# Side-chain edits in a nanobody against an Apatococcus oxidoreductase

The target was an SDR family NAD(P)-dependent oxidoreductase from Apatococcus, possibly a single domain of the full protein. The binding site spanned helices, strands and their connecting loops.

Target sequence: MSDERVWVVTDATRSLAVAFVRRLLLDEANYVFATVPSLSTDLTAPLRRLQRRYLEKGDDRLQLIHLDTDSHVSIRAAAATIEQLKPGGVDYVINNNGAAARAHP

Starting nanobody: QVQLVESGGGLVQPGGSLRLSCAASGSDLRILFAGWYRQAPGEQRESVASMLLDDLIIYADSVKGRFTISRDNAKNTVALQMNSLKPEDTAVYYCHARMSSGGRTHRYWGQGTQVTVSS

In silico complex, binder last:
Amino acid sequence: MSDERVWVVTDATRSLAVAFVRRLLLDEANYVFATVPSLSTDLTAPLRRLQRRYLEKGDDRLQLIHLDTDSHVSIRAAAATIEQLKPGGVDYVINNNGAAARAHP
Amino acid sequence: QVQLVESGGGLVQPGGSLRLSCAASGSDLRILFAGWYRQAPGEQRESVASMLLDDLIIYADSVKGRFTISRDNAKNTVALQMNSLKPEDTAVYYCHARMSSGGRTHRYWGQGTQVTVSS
Repeated sequence: MSDERVWVVTDATRSLAVAFVRRLLLDEANYVFATVPSLSTDLTAPLRRLQRRYLEKGDDRLQLIHLDTDSHVSIRAAAATIEQLKPGGVDYVINNNGAAARAHP
Repeated sequence: QVQLVESGGGLVQPGGSLRLSCAASGSDLRILFAGWYRQAPGEQRESVASMLLDDLIIYADSVKGRFTISRDNAKNTVALQMNSLKPEDTAVYYCHARMSSGGRTHRYWGQGTQVTVSS
């Protein structure tokens, strides 16, 4: 896959966000960063099950990222991680209400 | 040309240990994240261990507590320490990684290394 579309889905532990992430992954062109306020809670379990299912096939297109929107350090760390994996940038950002927006100027 | 190269496989007694290593061959490559997979004859390839961005490591239930995945960013290598080996661990083990080169990333499979656990 040469041209993956990069999605950031914020606050992705909510049930509608999980469903949207699941649907995005059905299209092999989509690479998804799912942000969560804490990586160590049971709230991430649906995303982790989905991630594991794809990883079993060698498919790494779902990545969970810690993001505390009230923390400058967390925001910078999340951005650095995304840039390292996808230096071409982010195509779409989905906020916690599911609205899609293009991520370019 | 990009290749992932596994090493460290072999024949070992039950209860023994092996350490697998995976290195990227090629200039200016970075392993962004990686996993180990295995395939026994007549079976589907299965995930053994994956190292994620957030320091989370996911192990298959059958290897938890016995296998440890680790990464050396300076050497651009990933390793799998396999302890308390059992006959059911017998398989070809593959390194699988997403690697960055020149602003693009791709997923690569290694050639595989045989691990045989037999008394």

On the target, a helix presented R48, Q51, R52 and L55, and the following loop carried G58 and the acidic pair D59 and D60. Target Y31, Q63, Q84 and L85 also lined the site. Numbering runs sequentially along each chain and follows no antibody scheme.

All structures were modeled, so every effect on binding is a prediction rather than a measurement. Each trial was compared with the parent sequence, the best design up to that point.

## 1. L52E/R98W

Binder L52 in CDR2 rested against target Q51 and L55. Binder R98 in CDR3 formed salt bridges with target E4 and D60 and lay against Y31. The double edit was predicted to bind far worse, and the variant could not be placed reliably on the target. Adding charge at a nonpolar contact or removing the salt bridges could each have been responsible.

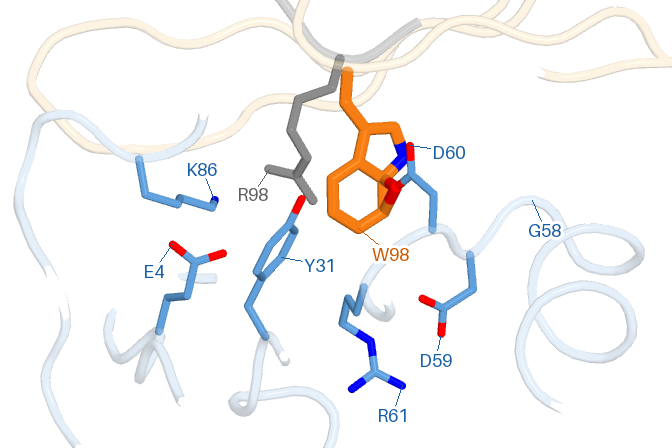
R98W is shown near target E4, Y31 and D60, with the old side chain in gray, the new one in orange and target residues in blue. Here and below, any dashes link polar atoms that lie close in one sampled model; the text counts only contacts that most of the models share.

## 2. G103R

Binder G103 in CDR3 only grazed target P87. Arginine here was predicted to be harmless but brought no gain, and it was not kept. The new side chain made marginal contact with target E4, apparently too little for the opposite charges to matter.

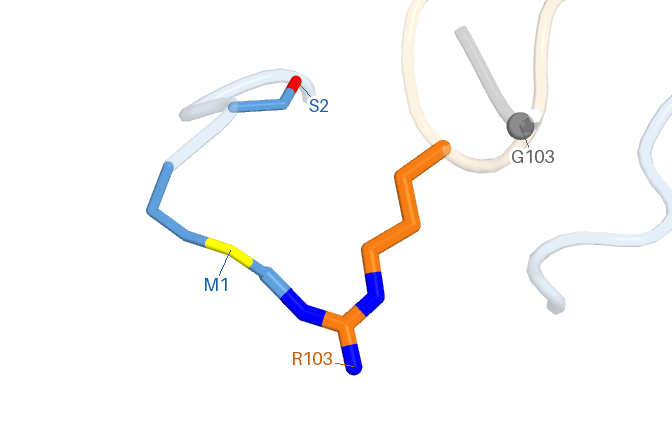
G103R is shown near target M1 and S2, with the old binder laid onto the new pose.

## 3. L52G

This edit removed the binder side chain that lay against target Q51 and L55. The variant was a far poorer predicted binder, with no dependable binding orientation. Glycine probably left a gap beside target L55 and may also have loosened CDR2.

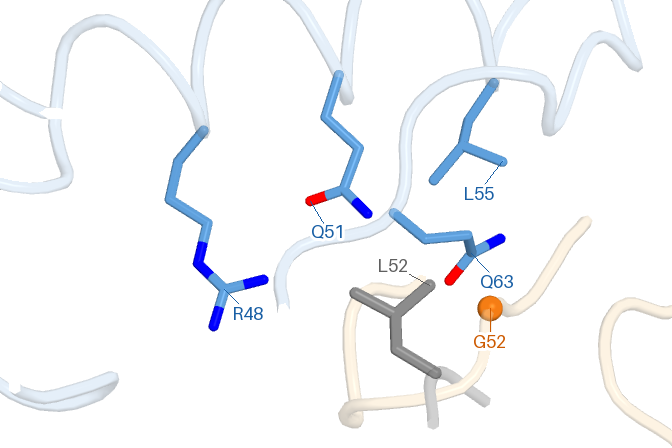
L52G is shown with target R48, Q51, L55 and Q63.

## 4. R30K

Binder R30 in CDR1 lightly brushed target Q84. Lysine was predicted to diminish binding despite preserving the positive charge. It made no consistent target contact. Its shorter reach may have mattered, although so faint an original contact did not readily explain the loss.

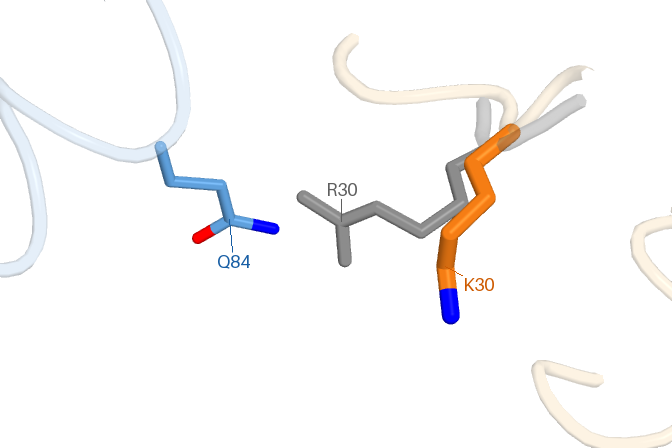
R30K is shown with target Q84.

## 5. L52M

Methionine replaced binder L52, the leucine against target Q51 and L55. This variant was predicted to bind better and became the parent sequence. Binder M52 retained the packing against target L55 but not Q51, so added contacts did not account for the gain. Its flexible, unbranched, nonpolar chain may have fitted the target leucine more comfortably.

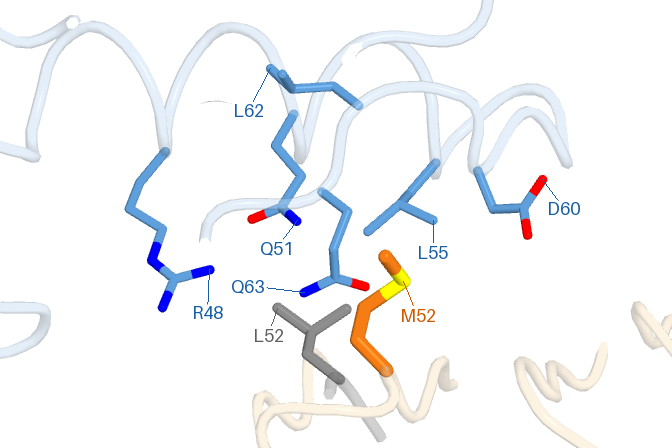
L52M is shown among target residues including Q51, L55 and D60.

## 6. R107H

Binder R107 in CDR3 hydrogen-bonded to the target G58 backbone and formed a salt bridge with D60, although it sat near the target's positive R61. Histidine was predicted to be very harmful, and no reliable complex emerged. Being shorter and mostly uncharged, it probably could not reproduce arginine's interactions with the acidic loop.

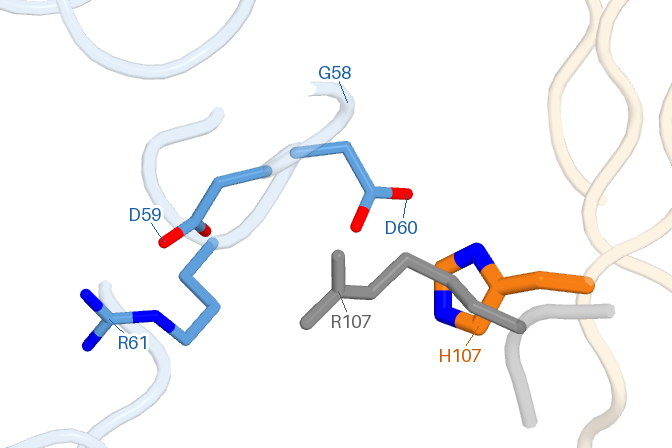
R107H is shown beside target G58, D59, D60 and R61.

## 7. L56F/I58V

In CDR2, binder L56 lay against target R48, and binder I58 against target R52. Together the edits were predicted to boost binding, and both were carried forward with L52M.

Binder F56 contacted target Q51 as well as R48. Binder V58 stayed against target R52, which now had the like-charged binder K64 nearby. The broad aromatic ring plausibly covered more of the helix, but the trial did not separate the two edits.

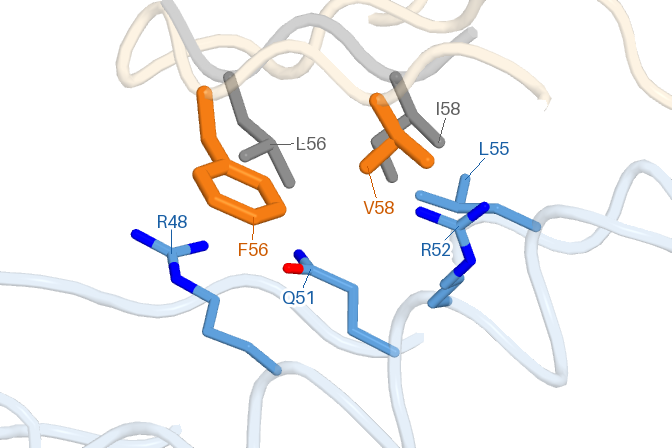
L56F/I58V is shown with target R48, Q51, R52 and L55.

## 8. R107Y

Binder R107 still engaged the target G58 backbone and both packed and paired with D60. With tyrosine there, the design was predicted to bind far worse. Binder Y107 lay against target D60 and hydrogen-bonded to its side chain and backbone, but the salt bridge and the G58 bond were gone. As with histidine, the result suggested a need for arginine's charge and geometry, which neutral hydrogen bonds did not replace.

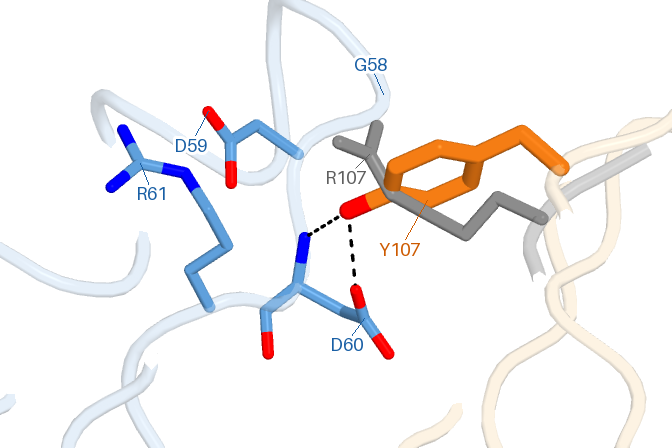
R107Y is shown beside target G58, D59, D60 and R61.

## 9. M52N

In this parent sequence, binder M52 touched target L55 and D60. Asparagine made a much poorer predicted binder. It only skimmed target Q51, L55 and Q63. Binder F33 and F56 gained packing, but binder S50, D54 and R98 lost their respective contacts with target L55, Q63 and E4. Together with the glycine result, this pointed to a need for nonpolar bulk at binder position 52.

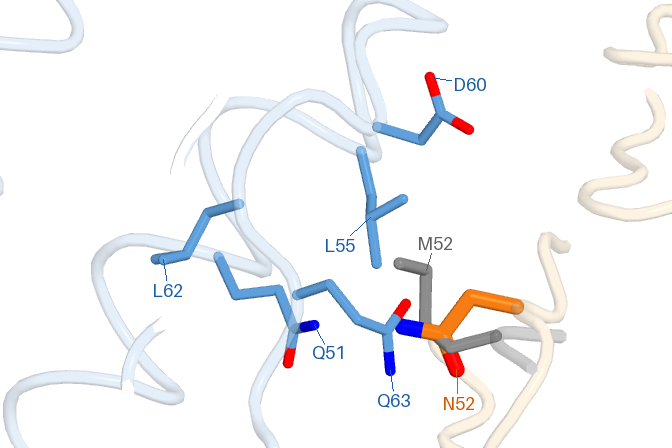
M52N is shown among target residues including Q51, L55 and Q63.

## 10. R104Y

Binder R104 in CDR3 formed a salt bridge with target D3. Tyrosine left predicted binding about the same and was not adopted. The ring settled against target M1. Either this packing offset the lost charge pair, or contacts with the probably mobile N-terminus contributed little.

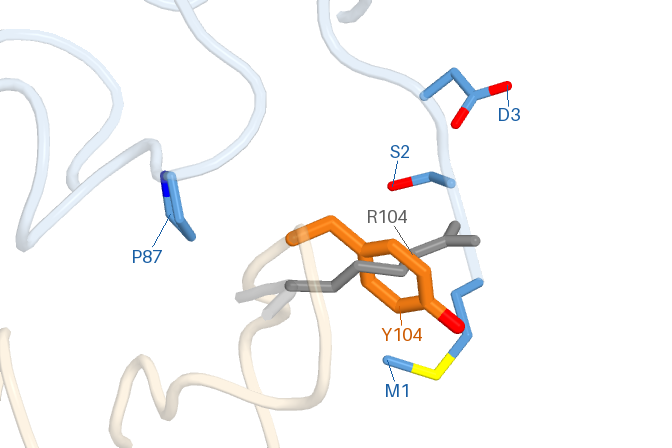
R104Y is shown with target M1, S2, D3 and P87.

## 11. F56E

Binder F56 covered target R48 and Q51. Glutamate was predicted to diminish binding sharply. It formed a salt bridge with target R48, but binder D54 lost its own bridge to that residue. Binder V58 shifted from target R52 to L55, and binder R30 and S47 gained hydrogen bonds involving backbone atoms. The edit seemed to exchange one salt bridge for another while sacrificing the ring's packing.

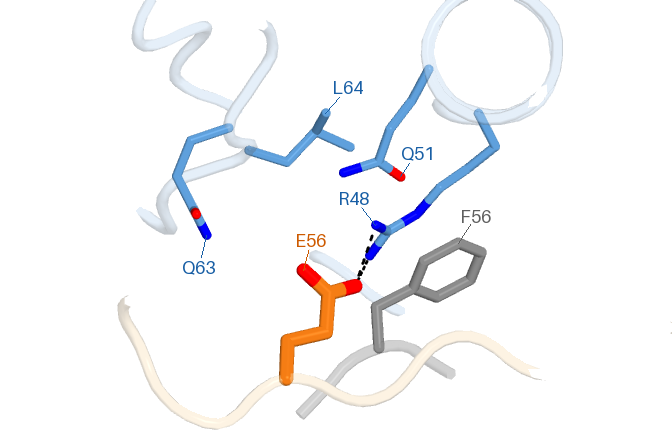
F56E is shown with target R48, Q51, Q63 and L64.

## 12. D54S/H106Y

Binder D54 in CDR2 paired with target R48 and hydrogen-bonded to Q63, whereas binder H106 in CDR3 had no persistent target contact. The combination was predicted to be very harmful. Binder S54 scarcely reached target Q63, and Y106 remained unengaged. Loss of the aspartate's interactions was the likelier cause, though an effect of tyrosine on CDR3 shape could not be excluded.

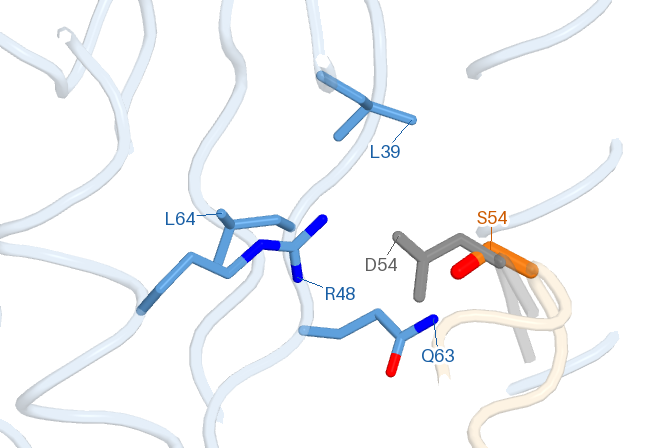
D54S is shown with target L39, R48, Q63 and L64.

## 13. R30Q/R98K

Binder R30 grazed target Q84, while binder R98 bridged target E4 and D60 and lay against Y31 and D60. The variant was predicted to bind much worse.

Binder Q30 gained a hydrogen bond to target Q84. Binder K98 kept the D60 bridge but lost the E4 bridge and the packing, and binder S50, D54 and H96 also lost contacts. Charge alone may not have substituted for arginine's flat guanidinium group, although R30Q could have contributed.

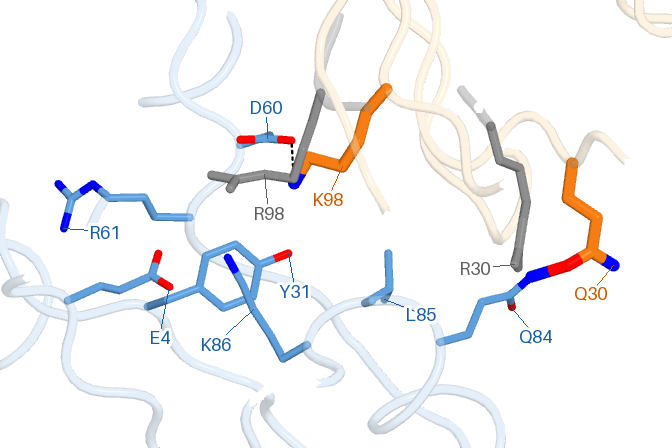
R30Q/R98K is shown with target residues including E4, Y31, D60 and Q84.

## 14. F33H/R98E

Binder F33 in CDR1 rested on target L55 and D60, and binder R98 engaged target E4, Y31 and D60. Changing both gave a far poorer predicted binder whose placement was uncertain. Glutamate probably repelled the target's acidic residues, while histidine offered less nonpolar surface to target L55. Their separate effects were unresolved.

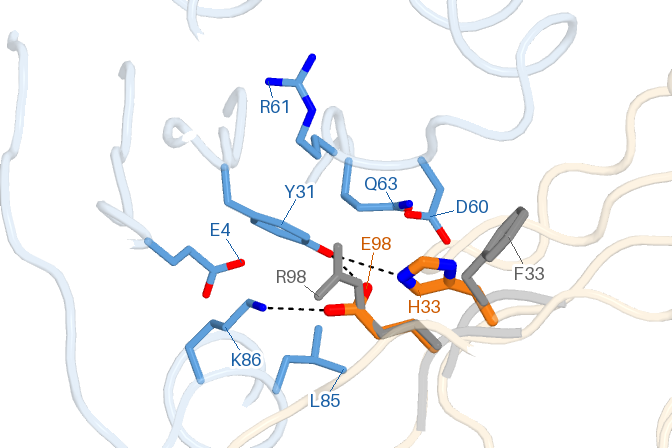
F33H/R98E is shown with target residues including E4, Y31 and D60.

## 15. F33K/D54W

Binder F33 contacted target L55 and D60, and binder D54 made polar links to target R48 and Q63. These edits were predicted to diminish binding greatly, and no trustworthy arrangement was found. Lysine may have been poorly suited to the target leucine, and tryptophan removed a charge pair while possibly crowding the interface.

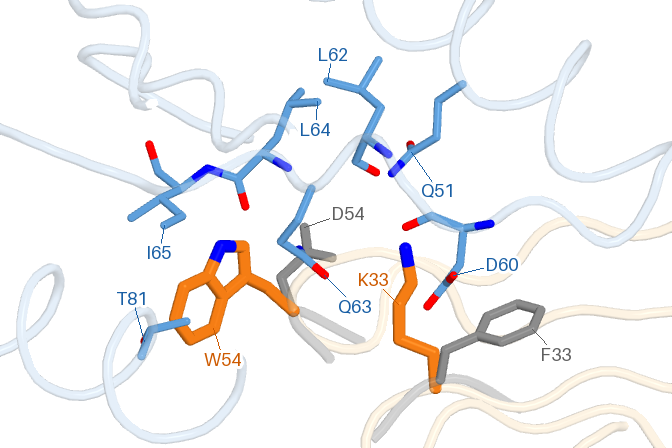
F33K/D54W is shown near target Q51, D60 and Q63, with the variant laid onto the earlier design's pose.

## 16. R98T

Binder R98, the partner of target E4, Y31 and D60, was now changed alone. Threonine was predicted to be very harmful. It touched and hydrogen-bonded to target D60 but formed no salt bridge and missed Y31. Binder S50, D54 and F56 lost contacts as well, suggesting that the long, positive arginine helped seat the wider interface.

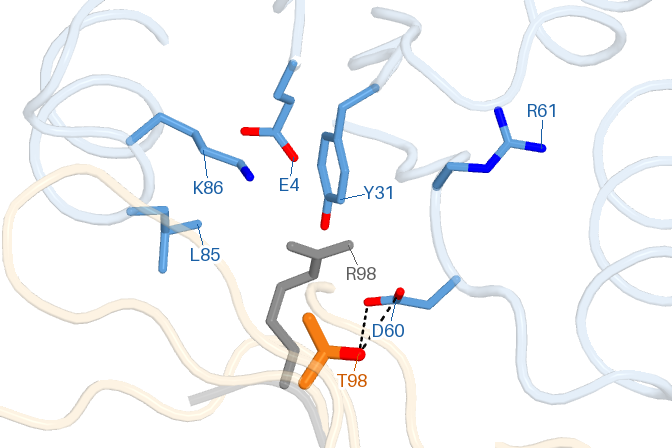
R98T is shown with target residues including E4, Y31 and D60.

## 17. G103R

Binder G103, still in glancing contact with target P87, was again replaced by arginine, this time alongside L52M/L56F/I58V. The edit was predicted to be helpful and was kept.

Binder R103 only brushed target P87 and G88, while binder R98 switched a salt bridge from target E4 to D3. These contacts did not clearly explain the gain. The contrast with trial 2 suggested that the effect depended on the surrounding sequence.

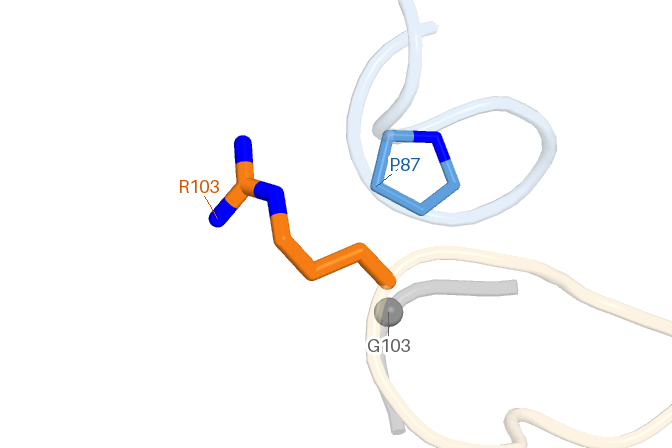
G103R is shown with target P87.

## The resulting design

The best design carried L52M/L56F/I58V/G103R. It was predicted to bind far better than the starting nanobody, and its interface was modeled with confidence.

Final sequence: QVQLVESGGGLVQPGGSLRLSCAASGSDLRILFAGWYRQAPGEQRESVASMMLDDFIVYADSVKGRFTISRDNAKNTVALQMNSLKPEDTAVYYCHARMSSGRRTHRYWGQGTQVTVSS

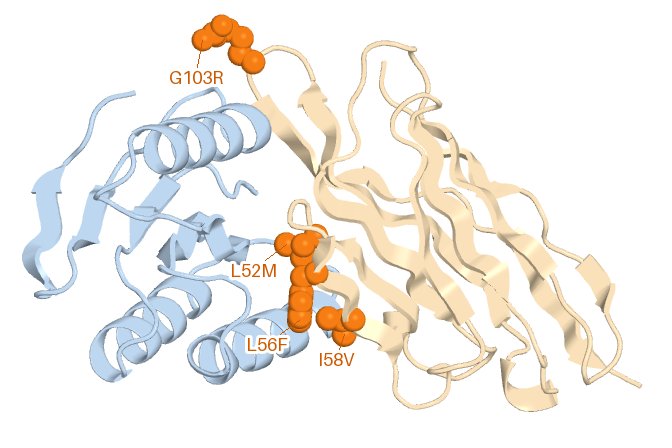
The whole final complex is shown with the target in pale blue, the binder in pale orange and the side chains that differ from the start as orange spheres.

## What the target wants from a binder

Along the target helix, the predictions favored substantial nonpolar side chains in CDR2. Methionine at binder position 52 suited target L55 better than leucine did, whereas glycine and asparagine fared badly. Binder F56 and V58 were favored as a pair against target R48, Q51 and R52. Glutamate at binder position 56 was disfavored even though it formed a salt bridge.

At the target's acidic loop, the predictions favored arginine at binder positions 98 and 107, both paired with target D60. Every variant that replaced either one was a far poorer predicted binder, even when it hydrogen-bonded to D60. An aromatic binder F33 against target L55 and an acidic binder D54 facing target R48 and Q63 also appeared worth retaining, although each was changed only in double edits.

At the periphery, the predictions preferred arginine to lysine at binder position 30, tolerated tyrosine at 104, and favored arginine at 103 only after the CDR2 edits. The main changes to avoid were small or polar residues at binder position 52, an acid at 56, and loss of either arginine facing target D60.